Mutating a minibinder against an archaeal UPF0201 protein

The starting design is an 86-residue helical minibinder that rests its second and third helices and its tail against the target, UPF0201 protein A3K60_05260. All structures and effects here are computed rather than measured, and real binding may differ.

Target sequence: MLIVRLSARCYPTESKDKVEKAIRSIFPNVKFEGDDPIHGTSSSIEMFSELLKRQRIRNAARAVLRRGTINRTTVFKLNKQVAAVGKISFSQESHALGDIEVAFESDDIDALIESVAPDTRRIDAS

Starting design: MDEEDEEDEEDFEEIVKKAKKEYKKLYKYIKKRLKKSKDPKYRKHLRKILKDLVKKYKKFLKNNDEEVVEAFRIDIKSFFKLYKPK

Modelled complex:
């Protein structure tokens, strides 16, 4: 069972609808609640996985997801500004518009990570 | 071969010029909004955005390989994709 939980600030300079649109570009079936912060839940990571593949960042994603793993959950941050143009970038530094904070919770977090961010070099290394 | 829409390595210098122009337009736009708005929280966040934008511009000037330039242009473009004028 997979649960996606996310949140993002909606600063005074931002439109709630536009922040939600940015998040939907990565999690199109997310259900939102609240105004600031905006909270979201989803049961699907298909678009997230597809974007990692299209952008050829699955190895980077694997490292981030592993680093954020505690028990059944992996937590990480996405750059909100990059999400606004329909792309994924994992946040490494603070930004004035904040980040999208994301948690994946799964019965088997290792299997989840392998499904979305397989180690493409493992095929060669054995 | 499409003469109008091709952007490749040879046009990179023009992409850098465009990014500088886009930055200057956004900088001026935010400064105007600061003069018009009287909401302290809105103004405080605009100043934070401007400070962040200037910092990113300095990094862009120092290192303008293709990835850095594209990331900087995304930062500028995304402002308007999130922004609520007040």
């Amino acid at each position: 069972m997979l649960i996606v939980r996310l949140s993002a600030r909606c600063y005074p300079t931002e439109s709630k609808d536009k922040v939600e649109k940015a998040i939907r570009s990565i999690f199109p079936n997310v259900k939102f609640e609240g105004d600031d912060p905006i909270h979201g839940t989803s049961s699907s990571i298909e678009m997230f996985s597809e974007l990692l593949k299209r952008q050829r960042i699955r190895n980077a994603a694997r490292a981030v997801l592993r680093r954020g793993t505690i028990n059944r959950t992996t937590v990480f941050k996405l750059n909100k500004q990059v999400a606004a143009v329909g792309k994924i970038s994992f946040s490494q530094e603070s930004h004035a518009l904040g980040d999208i904070e994301v948690a994946f919770e799964s019965d088997d977090i290792d299997a989840l990570i392998e499904s979305v961010a397989p180690d493409t070099r493992r095929i060669d290394a054995s | 071969m499409d003469e109008e829409d091709e952007e490749d390595e040879e046009d990179f210098e023009e992409i850098v010029k465009k990014a500088k122009k886009e930055y200057k337009k956004l900088y001026k736009y935010i400064k105007k909004r600061l003069k018009k708005s009287k909401d302290p929280k809105y103004r405080k966040h605009l100043r934070k955005i401007l400070k962040d934008l200037v910092k990113k511009y300095k990094k862009f000037l120092k290192n303008n390989d293709e990835e850095v330039v594209e990331a900087f242009r995304i930062d500028i473009k995304s402002f308007f994709k999130l922004y609520k004028p007040k």

On binder helix 2, Tyr42, His45, Leu46 and Ile49 gather around target Thr13, while Lys59 forms a salt bridge with target Glu93. Helix 3 lies along target Gln81 to Val85, placing binder Leu82 among target Val19, Lys80, Gln81 and Ala84. The tail hydrogen-bonds through its backbone to target Thr13 and Lys18. Each round is built on, and compared with, the working design, the best so far.

Round 1. For K77Y+Y83R+K84N, predicted affinity is compromised. Binder Tyr77 still meets target Val85, but Arg83 gives up the tyrosine's packing against target Thr13, and Asn84 trades contact with target Ser15 for Thr13. Binder Lys81 also leaves target Ala84 and Val85. Lost nonpolar contact may be the cost, though no mutation is isolated.

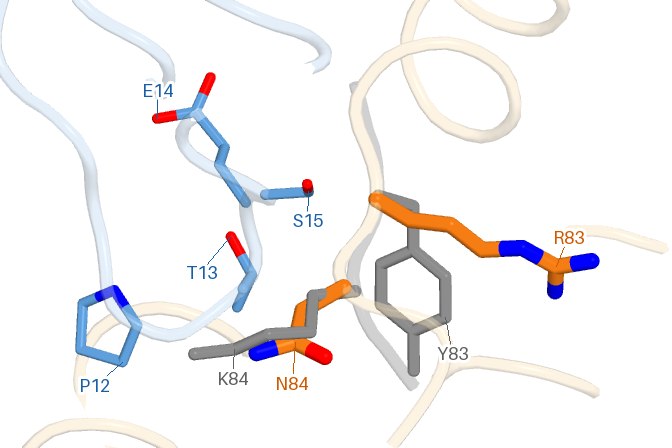
K84N and Y83R by target Pro12, Thr13, Glu14 and Ser15, with old side chains gray, new ones orange and target residues blue. The close-ups each come from a single predicted structure, whose polar contacts are dashed; only those that persist from model to model count as bonds in the text.

Round 2. Predicted affinity after D75L+Y83F+K86Q is essentially unchanged. Binder Phe83 preserves the tyrosine's contacts with target Thr13 and Lys18, suggesting that the hydroxyl is dispensable. Leu75 only grazes target Gln81, which loses its hydrogen bonds to binder positions 75 and 56. Binder position 86 stays off the target.

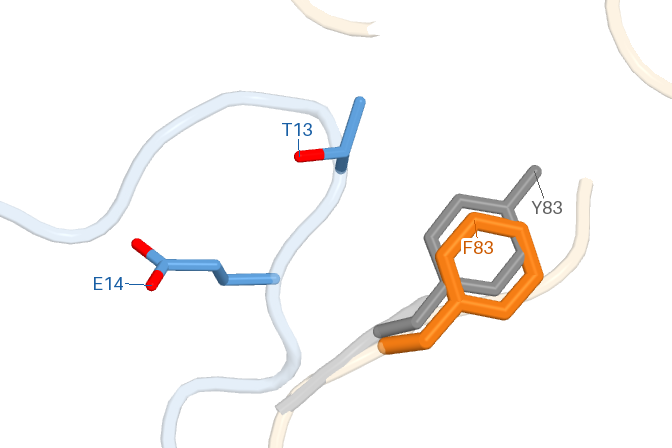
Y83F beside target Thr13 and Glu14.

Round 3. Introduced into this binder, E3S+L46A is a large setback for predicted binding. Binder position 3 makes no lasting target contact either way, whereas Leu46 sits against target Thr13 and alanine hardly reaches it. A gap there is the likelier cause. Binder Ile74 also slips off target Val82.

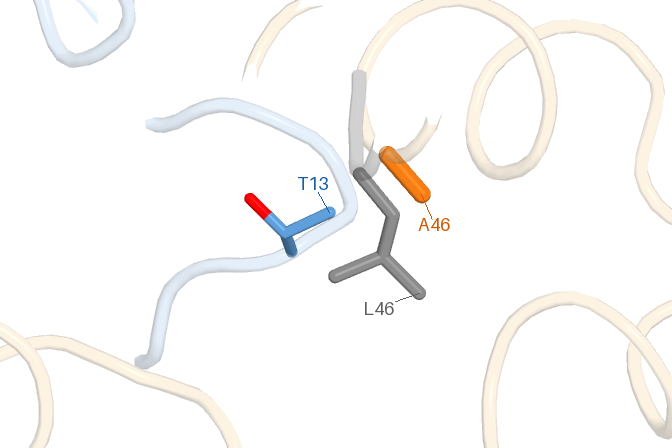
L46A beside target Thr13.

Round 4. With Y42N+D75E, computed affinity is severely compromised. Binder Tyr42 covers target Pro12 and Thr13, which the small, polar asparagine scarcely touches. Glu75 loses the backbone hydrogen bond to target Gln81. Proline offers a good nonpolar surface for an aromatic ring, so uncovering it plausibly contributes.

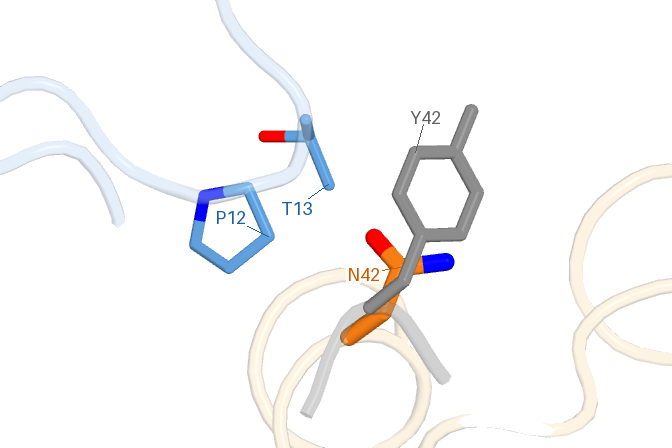
Y42N beside target Pro12 and Thr13.

Round 5. Expected affinity after D52E+L82F+K84F is sharply reduced. The model cannot place this binder reliably, so there are no new contacts to read. The mutations alter the binder's contact with target Ala96, its leucine near target Val19 and its tail lysine along target Glu14 and Ser15. Crowding by the rings is only a guess.

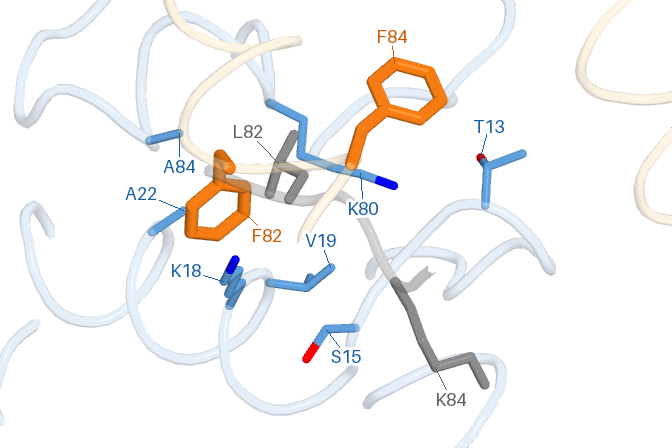
L82F and K84F with target Thr13, Ser15, Lys18, Val19, Lys80 and Ala84.

Round 6. K41A+F80Y is a neutral change for predicted binding. Binder Ala41 settles against target Pro12, which the lysine only brushed, and position 80 stays at the fringe of target Lys18 with either ring. Both sites appear peripheral, and neither mutation is kept.

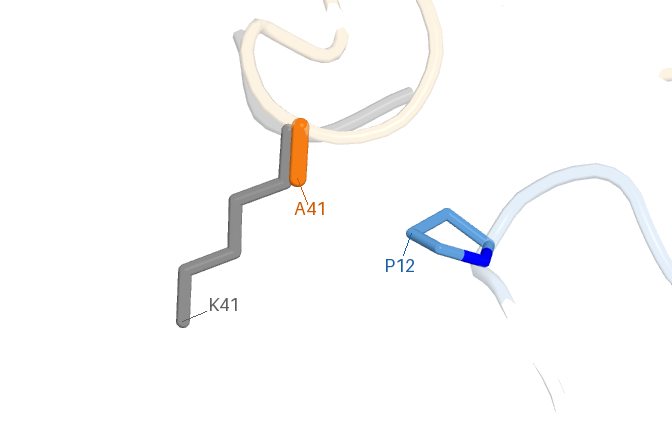
K41A beside target Pro12.

Round 7. For S78H+F80D, modelled affinity is badly compromised. Binder His78 touches target Gln81 and Val85 but lacks the serine's hydrogen bond to Gln81, and binder Ile74 loses target Val82 and Val85. The larger side chain may push helix 3 outward. Binder Asp80 remains marginal to target Lys18, though replacing a ring with a charge could disturb the binder itself.

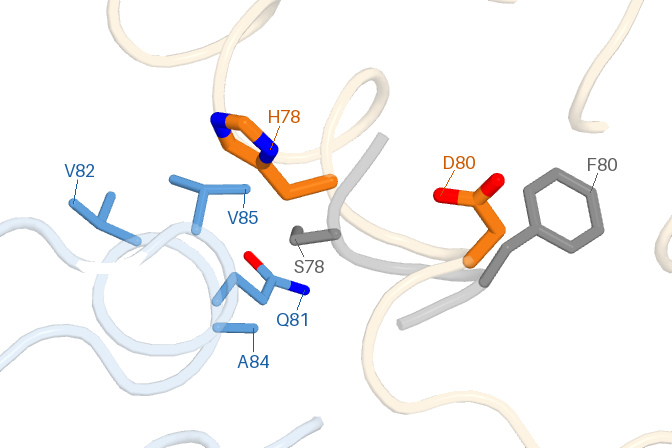
S78H and F80D with target Gln81, Val82, Ala84 and Val85.

Round 8. Predicted affinity after K59S+S78E is greatly reduced. Binder Ser59 cannot maintain the salt bridge to target Glu93. Glu78 abandons target Gln81 and lies against Val85, a poor partner for a carboxylate, while binder Ile74 and Lys77 lose that valine. Either mutation could be responsible.

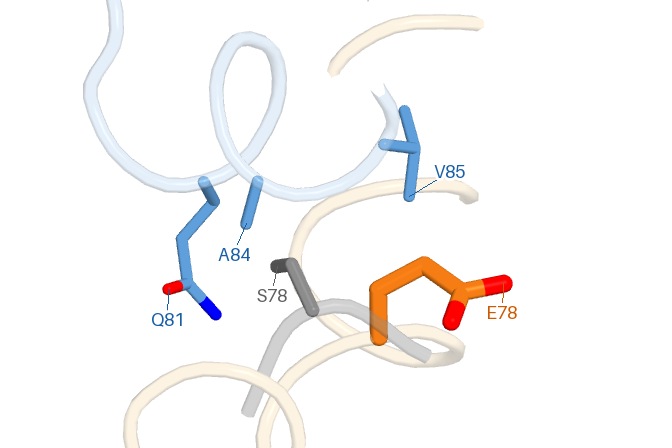
S78E beside target Gln81, Ala84 and Val85.

Round 9. Y42T+D52I+L82Q is a major setback for expected binding. No dependable bound arrangement emerges. The binder gives up its ring over target Pro12, changes its contact with target Ala96, and puts a polar amide where leucine met target Val19 and Ala84. The loss cannot be apportioned among them.

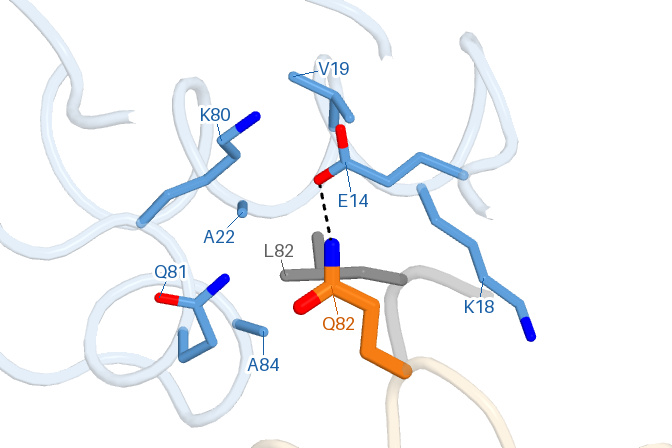
L82Q among target Lys18, Val19, Lys80, Gln81 and Ala84.

Round 10. With I15N+S78G+Y83F, predicted affinity is improved. Binder position 15 stays off the target, and Phe83 keeps the tyrosine's contacts. Gly78 surrenders the hydrogen bond to target Gln81, yet contacts appear elsewhere: binder Ile49 reaches target Ala96, Lys56 bonds to target His95, and Asp75 bonds to target Asn79. Removing a side chain may let the binder seat better, although glycine is not tested alone. All three mutations enter the working design.

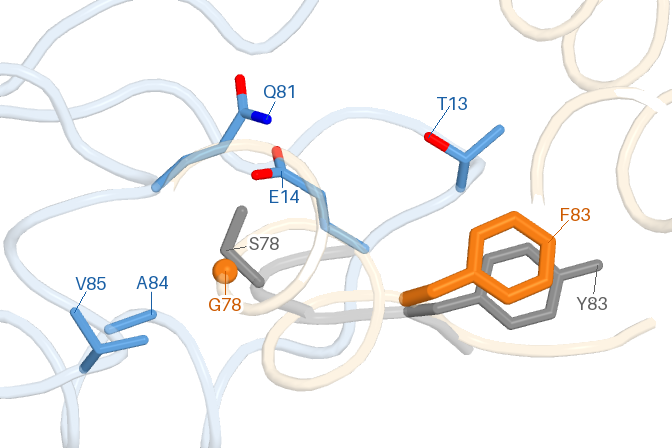
Y83F and S78G with target Thr13, Glu14, Gln81, Ala84 and Val85.

Round 11. Computed affinity after L46T+K84R is about unchanged. Binder Thr46 largely withdraws from target Thr13, while Arg84 keeps the lysine's contacts and adds hydrogen bonds to the backbone of target Pro12 and Glu14. Binder Phe79 and Leu82 gain target Leu97, but backbone bonds from binder positions 75, 82 and 83 disappear. Gains and losses may cancel, and the working design stands.

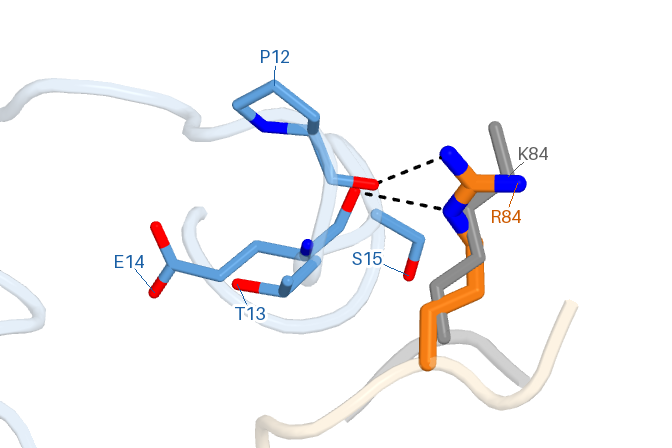
K84R beside target Pro12, Thr13, Glu14 and Ser15.

Round 12. Y42W+K81N+L82M is a large setback for modelled binding. Binder Trp42 still covers target Pro12 and Thr13. Asn81 exchanges packing against target Ala84 and Val85 for a hydrogen bond to the Ala84 backbone. Met82 loses target Gln81 and the backbone bond to target Ser15. Greasiness alone may not suffice at position 82, though all three mutations are suspects.

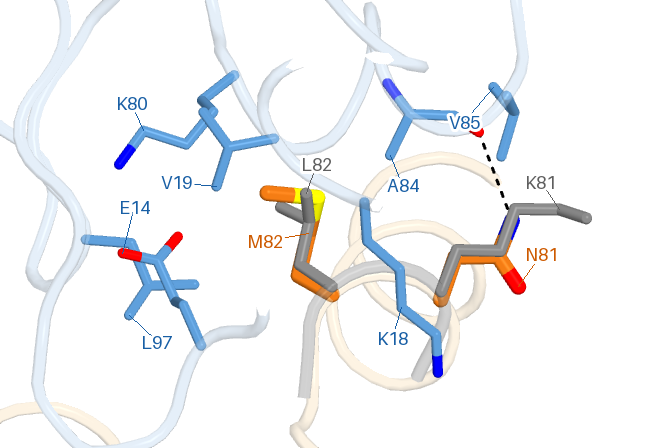
L82M and K81N with target Lys18, Val19, Lys80, Ala84 and Val85.

Round 13. For L46K+I74V+L82I, expected affinity is heavily compromised. Binder Lys46 makes little contact with target Thr13, and neighboring His45 loses its hydrogen bond there. Val74 retains target Val82 and adds Val85. Ile82 picks up target Glu14 but misses Val19 and Gln81, perhaps because branching near the backbone shortens its reach.

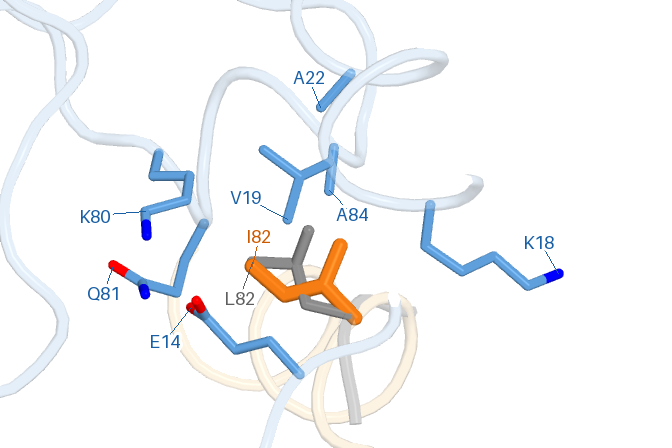
L82I among target Glu14, Val19, Lys80, Gln81 and Ala84.

Round 14. Predicted affinity after L46S+I74Q+G78V is much reduced. The binder's placement becomes too uncertain to interpret. Polar side chains replace the nonpolar ones that faced target Thr13 and Val82, and valine adds bulk where glycine lay near target Gln81, Ala84 and Val85. Any of these could unseat it.

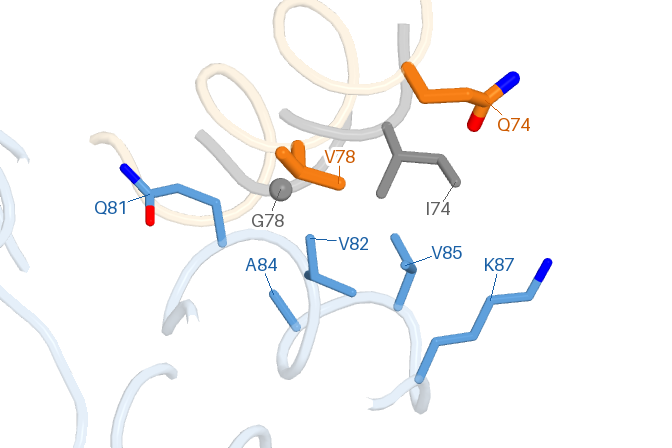
G78V and I74Q with target Gln81, Val82, Ala84 and Val85.

Round 15. D75L+F79T+K81L is a neutral change for computed binding. Binder Leu75 replaces hydrogen bonds to target Asn79 and Gln81 with packing against Gln81, and Thr79 firms up a faint contact with target Leu97. Leu81 covers target Ala84 and Val85 as lysine did, suggesting that the lysine's hydrocarbon stem matters more than its charge. The set is not kept.

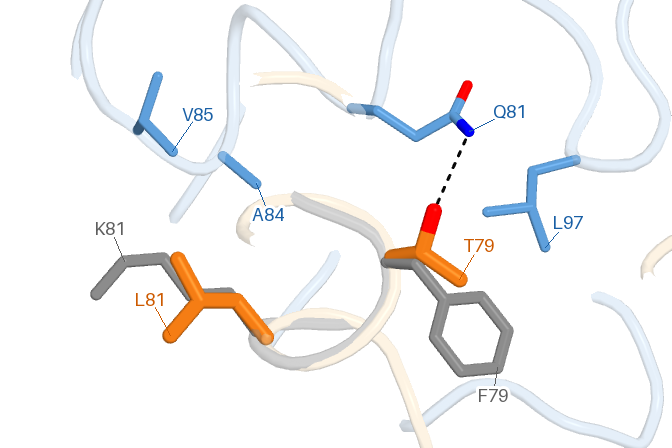
K81L and F79T with target Gln81, Ala84, Val85 and Leu97.

Round 16. With H45Y+L82W+K84L, predicted affinity is severely compromised. Binder Tyr45 and Trp82 both hydrogen-bond to target Glu14, but the histidine's bonds to target Thr13 and Ala96 vanish, as do the backbone bonds from position 82 to target Ser15 and from 84 to Thr13. Binder Tyr42, Leu46 and Ile49 also lose contact with target Pro12 or Thr13. The larger rings may pry this region apart.

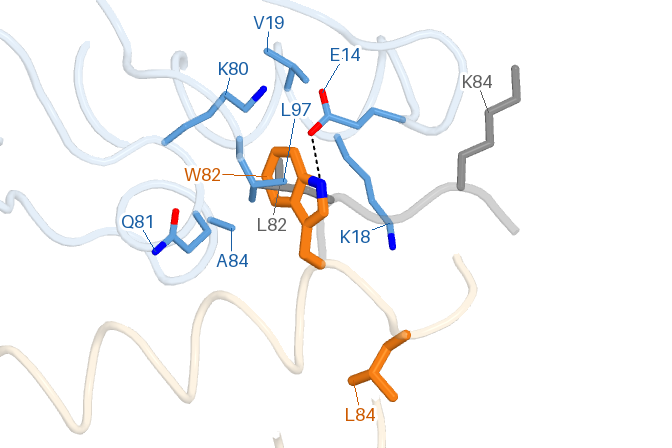
L82W and K84L with target Glu14, Lys18, Val19, Lys80, Gln81 and Leu97.

Round 17. Expected affinity after M1E+Y29K+H45F is reduced. Binder positions 1 and 29 have no stable target contact before or after. Phe45 still nestles against target Tyr11, Thr13 and Leu97 and adds Pro12, but cannot reproduce the histidine's hydrogen bonds to Thr13 and the Ala96 backbone. That is the likeliest explanation, though Y29K could affect the binder's fold.

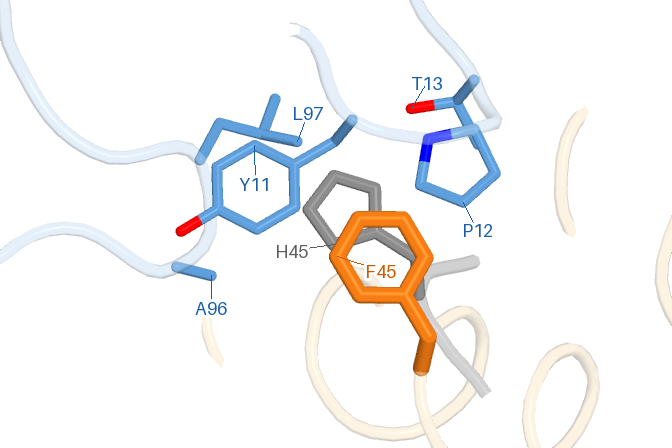
H45F among target Tyr11, Pro12, Thr13, Ala96 and Leu97.

Round 18. E3S+D75L is an improvement for predicted binding. Binder Ser3, like the glutamate, stays off the target. Leu75 drops the hydrogen bond to target Asn79, keeps the backbone bond to target Gln81 and now leans against that residue. The added packing may help, but D75L also appears in the neutral rounds 2 and 15, so its effect may depend on the accompanying mutations. Both mutations are kept.

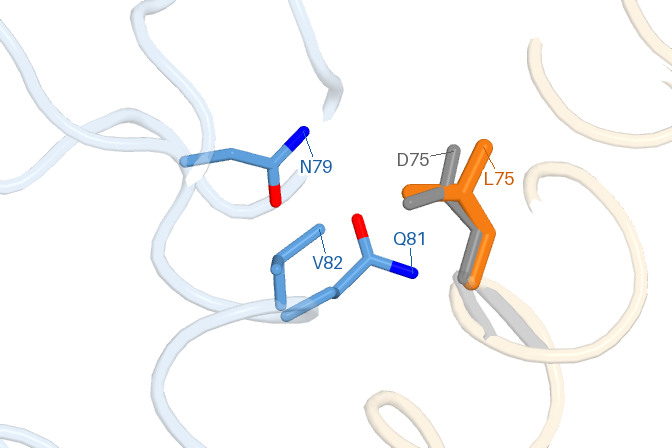
D75L beside target Asn79, Gln81 and Val82.

The best design overall comes from round 18 and carries E3S+I15N+D75L+S78G+Y83F. It is predicted to bind better than the start, with a confidently modelled interface.

Final design: MDSEDEEDEEDFEENVKKAKKEYKKLYKYIKKRLKKSKDPKYRKHLRKILKDLVKKYKKFLKNNDEEVVEAFRILIKGFFKLFKPK

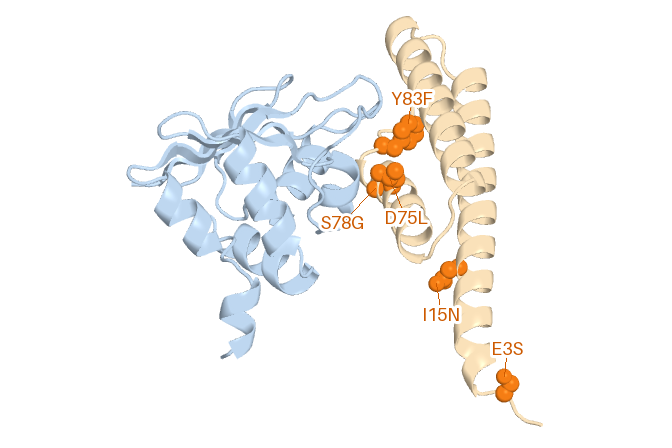
The final complex, with the target pale blue, the binder pale orange and side chains that differ from the start as orange spheres.

The predictions favor a binder that encloses target Thr13 and fits closely along target Lys80 to Val85, although grouped mutations make each preference an inference. Around Thr13, they favor binder Tyr42 over target Pro12, hydrogen-bonding His45, nonpolar Leu46 and Ile49, and an aromatic ring at 83. Threonine at binder position 46 is tolerated alongside Arg84, and lysine or arginine suits 84.

On binder helix 3, the predictions favor leucine at 82, where every replacement tried belongs to a much poorer design. They also favor glycine at 78, a nonpolar residue at 74, lysine or leucine at 81 and, in the final context, leucine at 75. Binder Lys56 and Lys59 supply polar links to target His95 and Glu93. The changes to avoid are bulk at binder position 78, small polar residues at 42, rings at 45 that lose the histidine's hydrogen bonds, and added contacts that come at the expense of the grip around target Thr13.